Client: The site on nuclear transport factor 2 combines exposed hydrophobic side chains with acidic loops, so a binder has to cover a greasy surface while accommodating the charges around it. My starting point is an 83-residue minibinder.

The target sequence is: MGDKPIWEQIGSSFVQHYYQLFDTDRTQLGAIYIDASCLTWEGQQFQGKAAIVEKLSSLPFQKIQHSITAQDHQPTPDSCILSMVVGQLKADEDPIMGFHQMFLLKNINDAWVCTNDMFRLALHNFG

The starting binder is: SPEGLTPEHRRRIALIAARHYGGTPPGAPLEPENQAIKILLQILLKGTEEARRRVRAYIKLSAQRDKPQYREILDLVDDMDRQ

Predicted starting complex, target first:
Amino acid sequence: MGDKPIWEQIGSSFVQHYYQLFDTDRTQLGAIYIDASCLTWEGQQFQGKAAIVEKLSSLPFQKIQHSITAQDHQPTPDSCILSMVVGQLKADEDPIMGFHQMFLLKNINDAWVCTNDMFRLALHNFG
Amino acid sequence: SPEGLTPEHRRRIALIAARHYGGTPPGAPLEPENQAIKILLQILLKGTEEARRRVRAYIKLSAQRDKPQYREILDLVDDMDRQ
């Protein structure tokens, strides 16, 4: 009865855990990164789990909630998982904004960690 | 917040647009940063408080407030909010 591919199961579980932890206490996100990890946040690059957690912790909001509207997962030729997320977020009392995020997941010591993370707000004018 | 845009605010939007992409032929592709500026100005042209809140929130969360072109837009939004 497991008709979903394993990379979809792993990727979706990672993404669910990521935003739950981010929205609850993003200072605890260090466990999902390694020293080799890289985050690009709106074009600015942060290298290593310490710099990544410092950046995420310093983001200028007290409360945030992410909602995932779509996600896709692919196995890579080198046994990683590429995960893409499209969604919406609400930070504090600001207007809801769209976002895109991409994660590269690698299994290290029987744990799936994020080695690459790219985040952008969706900037559109559809009105 | 005032209803709609004043002529002064419309002129300032036009000046920012001219500075960043005014020499580009209509329909020609813009460099990505100039495309982002164009979209932000189009949102401000709606003339509503919600539009100003969206532009401010984007620049705040994207951490781009220190770039001169985005500070210029924030200064305009601040002036609009004071009116």

Consultant: Everything I say about binding, structures and outcomes alike, is computed rather than measured. Each design is made from and compared with the baseline, the best binder so far. Substitutions are always in the binder.

Client: What does L61I+Q64R do?

Consultant: The modelled interface improves, and this becomes the baseline. On helix 3, residue 61 keeps its backbone hydrogen bond to target W41 and its contact with L121, but trades packing against W41, F61, L89 and M97 for A91. In the following loop, glutamine only grazes target E42, whereas arginine forms a salt bridge with it and bonds to its backbone. That pairing may outweigh repulsion from nearby target R120, though neither substitution is tested alone.

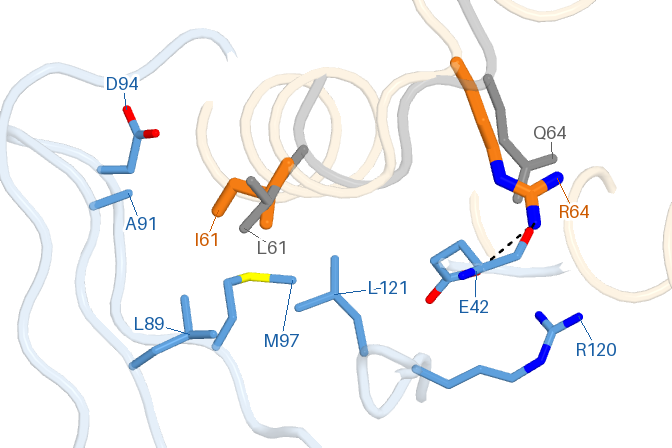
L61I+Q64R, with old side chains gray, new ones orange and target residues, including E42, R120 and L121, blue. Throughout, dashed lines are the polar contacts of just the one model drawn; only those that persist from model to model count as bonds in the text.

Client: How about I39V+A57M?

Consultant: It comes out far behind in the prediction. The shorter valine on helix 2 keeps target L123 but loses H124. Methionine on helix 3 adds target P95 to alanine's contacts with D94 and M97. Lost packing at 39 or crowding at 57 could be responsible.

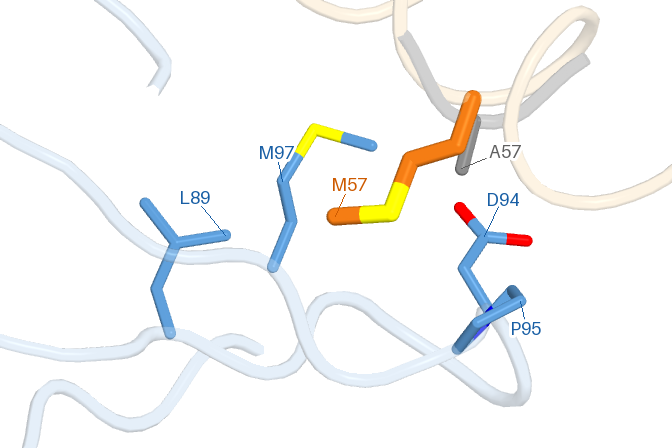
A57M beside target D94, P95 and M97.

Client: And R53V+K60R?

Consultant: That design is inferior by the score. On helix 3, valine still touches target P95 but cannot supply arginine's hydrogen bond to the E93 backbone. Binder R60 preserves the salt bridges to target D92 and D94, while exchanging packing on P60 and F61 for a bond to the P60 backbone. Conserving a charge need not conserve the packing around it.

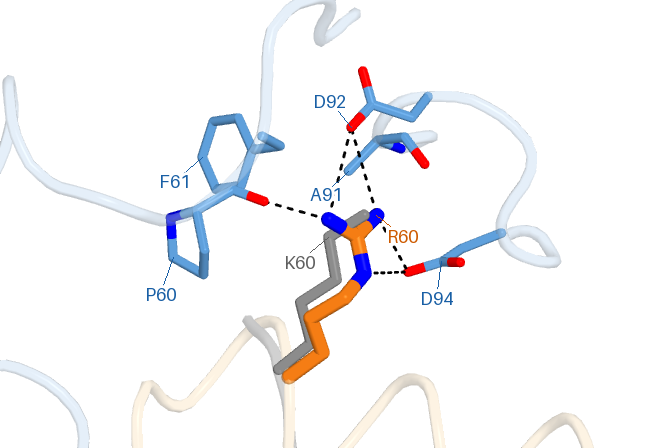
K60R among target P60, F61, D92 and D94.

Client: What happens with I43R+I61L?

Consultant: The modelled interface deteriorates. On helix 2, residue 43 stops resting against target N125 and bonds to the L123 backbone instead. Leucine at 61 gains target F61 but leaves L121. Binder K46 and R54 also lose their bonds to target N125 and H124, suggesting a disturbed hold on the target's C-terminal tail.

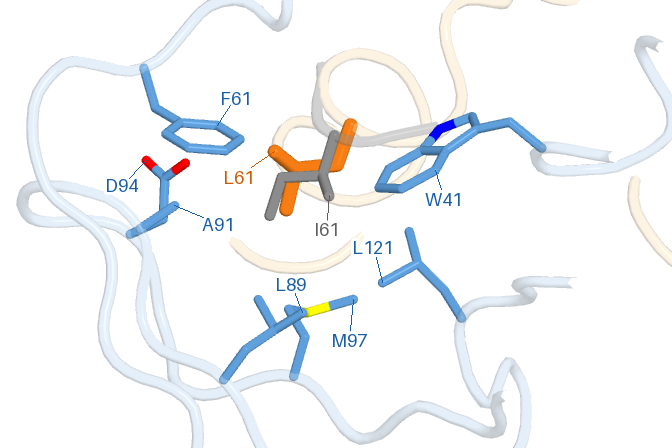
I61L near target W41, F61, A91 and L121.

Client: Where does K60L+A63V land?

Consultant: Behind the baseline in the prediction. Leucine cannot form lysine's salt bridges to target D92 and D94, and it scarcely reaches P60. Valine in the binder's loop, like alanine, only skims the target. The missing charge beside an acidic loop is a plausible cause.

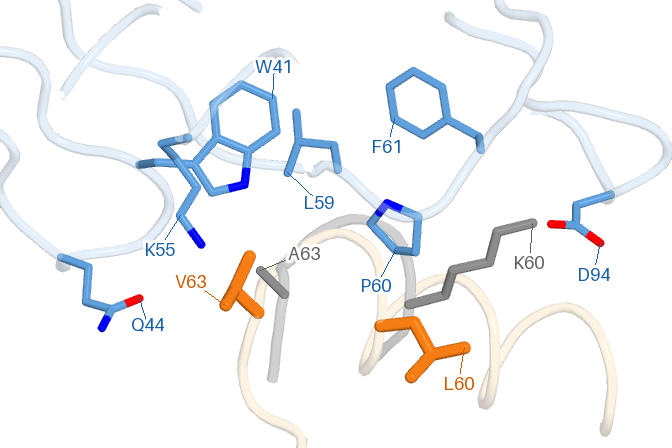
K60L+A63V with target W41, L59, P60 and D94.

Client: What about K46P+Y58D?

Consultant: It is far inferior by the score. Proline removes the hydrogen bond to target N125 and may distort helix 2. On helix 3, tyrosine covers target L121 and L123, while aspartate touches M97 instead. Putting a carboxylate against this hydrophobic surface is probably costly, since it gives up water without gaining a charged partner.

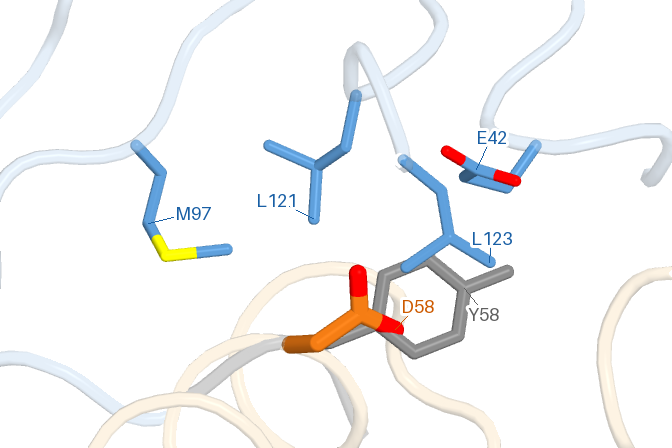
Y58D beside target M97, L121 and L123.

Client: How does E50L+R64L fare?

Consultant: It comes out behind in the prediction. Residue 50 on helix 3 lies against target P95 either way. Leucine at 64 gives up the salt bridge and hydrogen bond to target E42 and makes only glancing contact, so I suspect that substitution more.

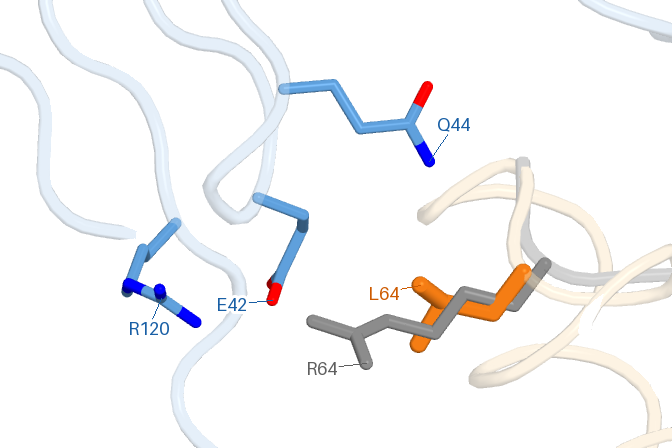
R64L near target E42, Q44 and R120.

Client: And R53D+S62H?

Consultant: The modelled interface deteriorates sharply. Aspartate loses the bond to the target E93 backbone and brings negative charge toward that acidic loop. Histidine on helix 3 touches target E42 as serine does, but binder R64 loses its bond to that residue's backbone. Repulsion and crowding may both contribute.

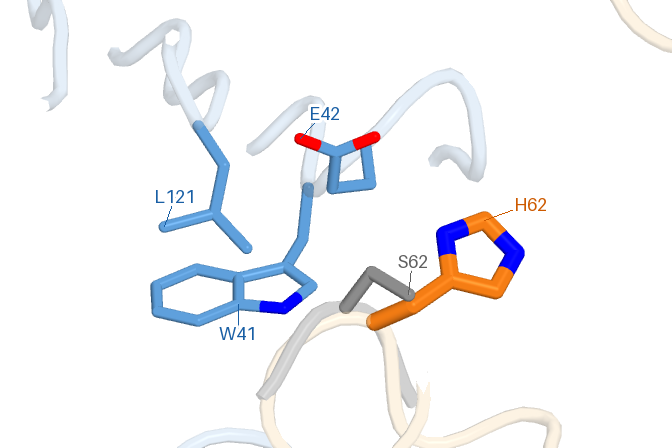
S62H beside target W41, E42 and L121.

Client: What comes of I39W+S62W?

Consultant: A design far inferior by the score. Tryptophan at 62 gains a hydrogen bond to target E42 and packing on L123, but tryptophan at 39 loses target H124. Binder I43 and K46 also let go of target N125, and binder R54 of target H124. The large rings may keep the tail from seating.

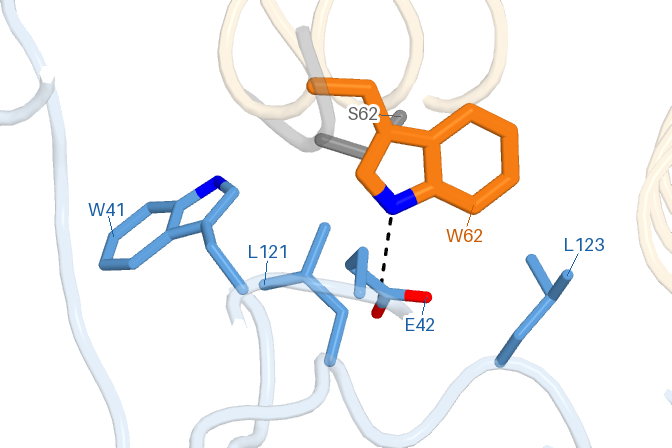
S62W with target W41, E42, L121 and L123.

Client: How about I61V+S62A?

Consultant: This comes out ahead in the prediction and becomes the baseline, with R64 retained. Valine keeps the backbone bond to target W41 and the L121 contact, and meets F61 and M97 in place of A91. Alanine still lies against target E42, which binder Y58 now also packs against. The smaller pair may let helix 3 settle more comfortably, but the credit is joint.

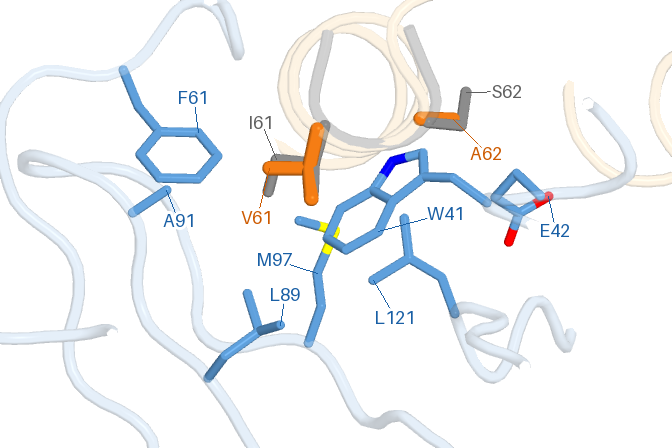
I61V+S62A among target W41, E42, F61, M97 and L121.

Client: What does R54H+V61L give?

Consultant: A large deterioration of the modelled interface. Arginine on helix 3 spans target P95 and the H124 backbone, whereas histidine touches only target F126. Leucine adds contacts with target W41 and L89, yet binder K60 loses its salt bridge to target D92. A fuller pocket apparently does not make up for the losses around it.

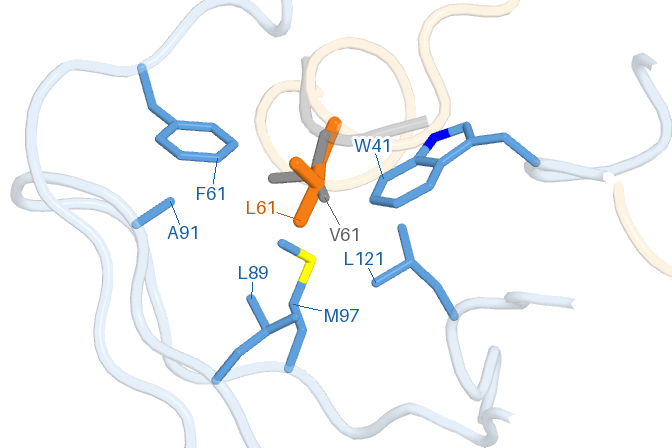
V61L among target W41, F61, L89 and M97.

Client: And I39E+L40Y?

Consultant: It falls far behind in the prediction. Both helix 2 positions still touch target L123, but residue 39 loses target H124, and binder I43 and K46 part from target N125. Glutamate probably suits this nonpolar patch poorly, and tyrosine may be too bulky.

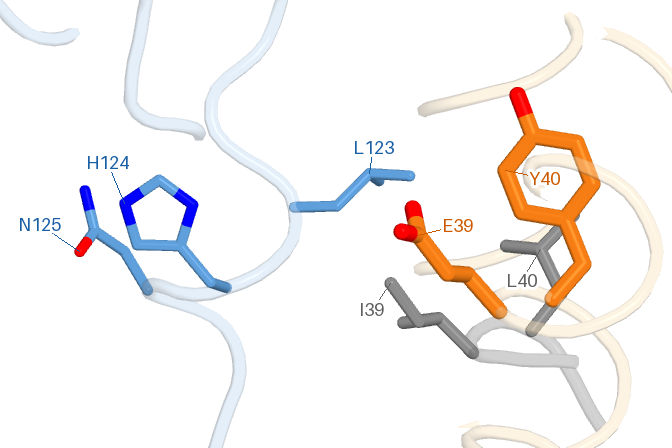
I39E+L40Y beside target L123, H124 and N125.

Client: What about V61W+A62K?

Consultant: By the score, it is far inferior. Valine sits in the target's hydrophobic pocket and alanine against target E42, but the variant cannot be placed reliably, so there are no new contacts to interpret. Overfilling is a reasonable guess.

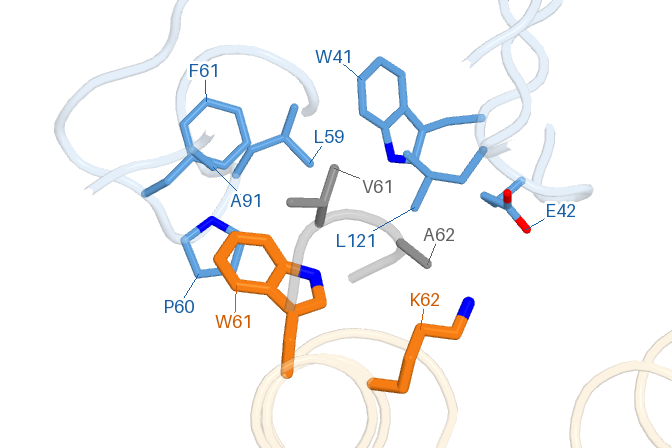
V61W+A62K laid onto the baseline's pose, with target W41, E42, F61 and L121.

Client: How does K60I+V61F compare?

Consultant: The modelled interface deteriorates greatly. Phenylalanine reaches beyond valine's contacts to target W41, I64, L89 and F119. Isoleucine keeps target P60 but forfeits the salt bridges to D92 and D94, while binder Y58 separates from target E42. The lost charge, a ring that displaces the helix, or both could explain it.

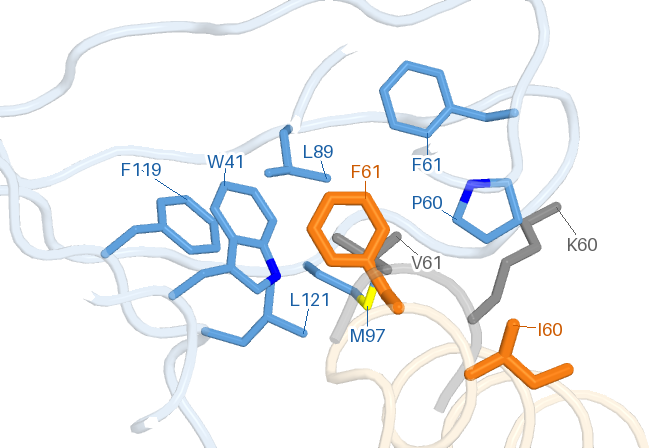
K60I+V61F with target W41, P60, F61 and F119.

Client: And I39V+K46L?

Consultant: It is inferior by the score. Here valine retains both target L123 and H124. Leucine loses lysine's bond to target N125 and its contact with G127, and binder I43 also slips off target N125. That points toward residue 46 without isolating it.

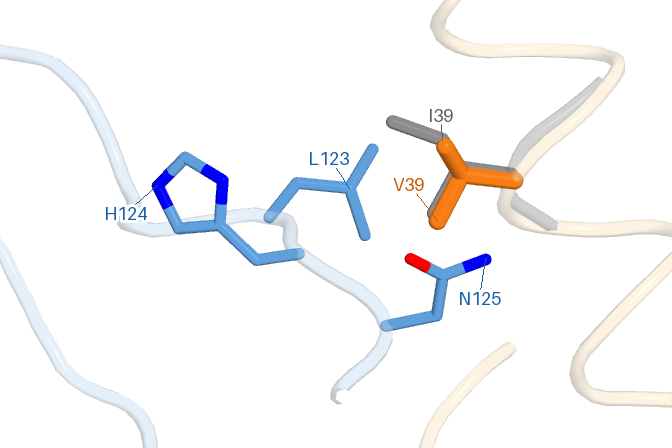
I39V next to target L123, H124 and N125.

Client: What happens with I39A+R64M?

Consultant: The prediction puts it behind. Alanine reaches target L123 but no longer H124. Methionine is long like arginine but uncharged, and merely brushes target E42, with no salt bridge or hydrogen bond. Either loss could matter.

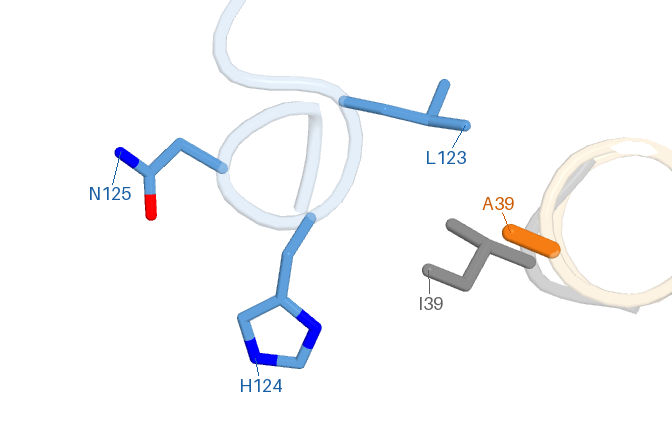
I39A next to target L123, H124 and N125.

Client: And with I39A+V61L?

Consultant: That comes out far behind in the prediction. Leucine again adds target W41 and L89, but the binder shifts and residue 39 has no stable contact. Binder L40, I43 and K46 also detach from the tail. Since I39A costs less alongside R64M, leucine may compound the trouble by repositioning a poorly anchored binder.

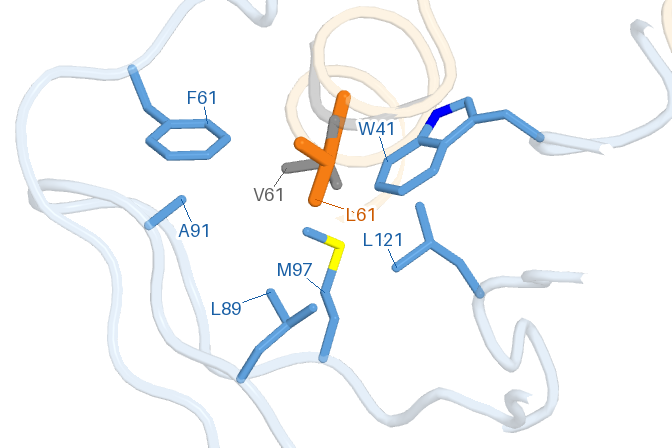
V61L with target W41, L89, M97 and L121.

Client: What does A36I+Q42S do?

Consultant: It is superior by the score and becomes the baseline. Both original helix 2 residues hardly reach the target. Isoleucine now packs against target L123, and serine hydrogen-bonds to target N125 through both backbone and side chain. Each matches its partner's chemistry, so either or both may help secure the tail.

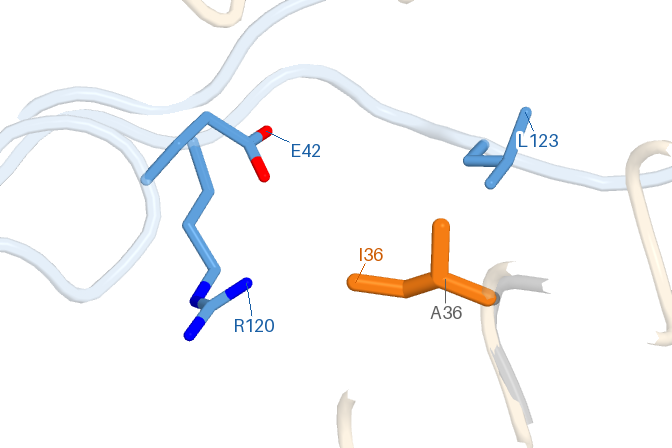
A36I near target E42, R120 and L123.

Client: Which design is best overall?

Consultant: The one carrying A36I+Q42S+L61V+S62A+Q64R. It comes out far ahead of the start, with a confidently predicted interface.

Its sequence is: SPEGLTPEHRRRIALIAARHYGGTPPGAPLEPENQIIKILLSILLKGTEEARRRVRAYIKVAARRDKPQYREILDLVDDMDRQ

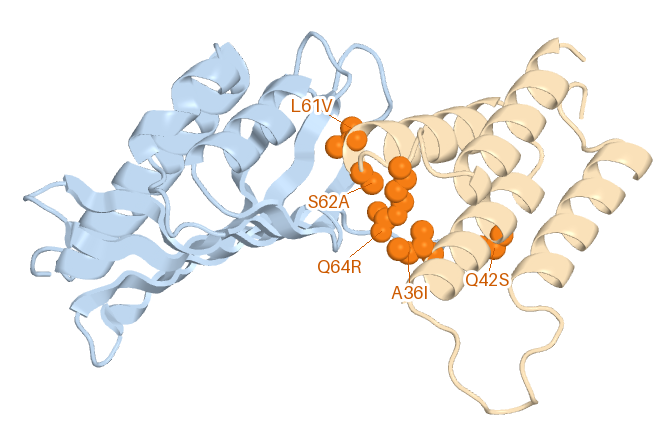
The whole final complex, with the target pale blue, the binder pale orange and side chains that differ from the start as orange spheres.

Client: So what does this target want from a binder?

Consultant: The substitutions come in pairs, so preferences at single positions are inferences. On helix 3, the predictions favor a compact hydrophobe such as valine at 61, facing target F61, M97 and L121. They also favor small residues at binder positions 57 and 62, and tyrosine at 58 over target L121 and L123.

Around that core, they favor long, positive side chains: binder K60 for target D92 and D94, binder R64 for target E42, and binder R53 and R54 for the backbones of target E93 and H124.

On helix 2, they favor aliphatic residues at 36, 39 and 40 around target L123, with binder S42, I43 and K46 holding target N125 through hydrogen bonds and packing.

What they disfavor is large rings at binder positions 39, 61 and 62, acids at 39, 53 and 58, and removal of the positive residues at the rim. Extra packing in the pocket does not pay in these predictions when contacts with the acidic loops or the tail are lost.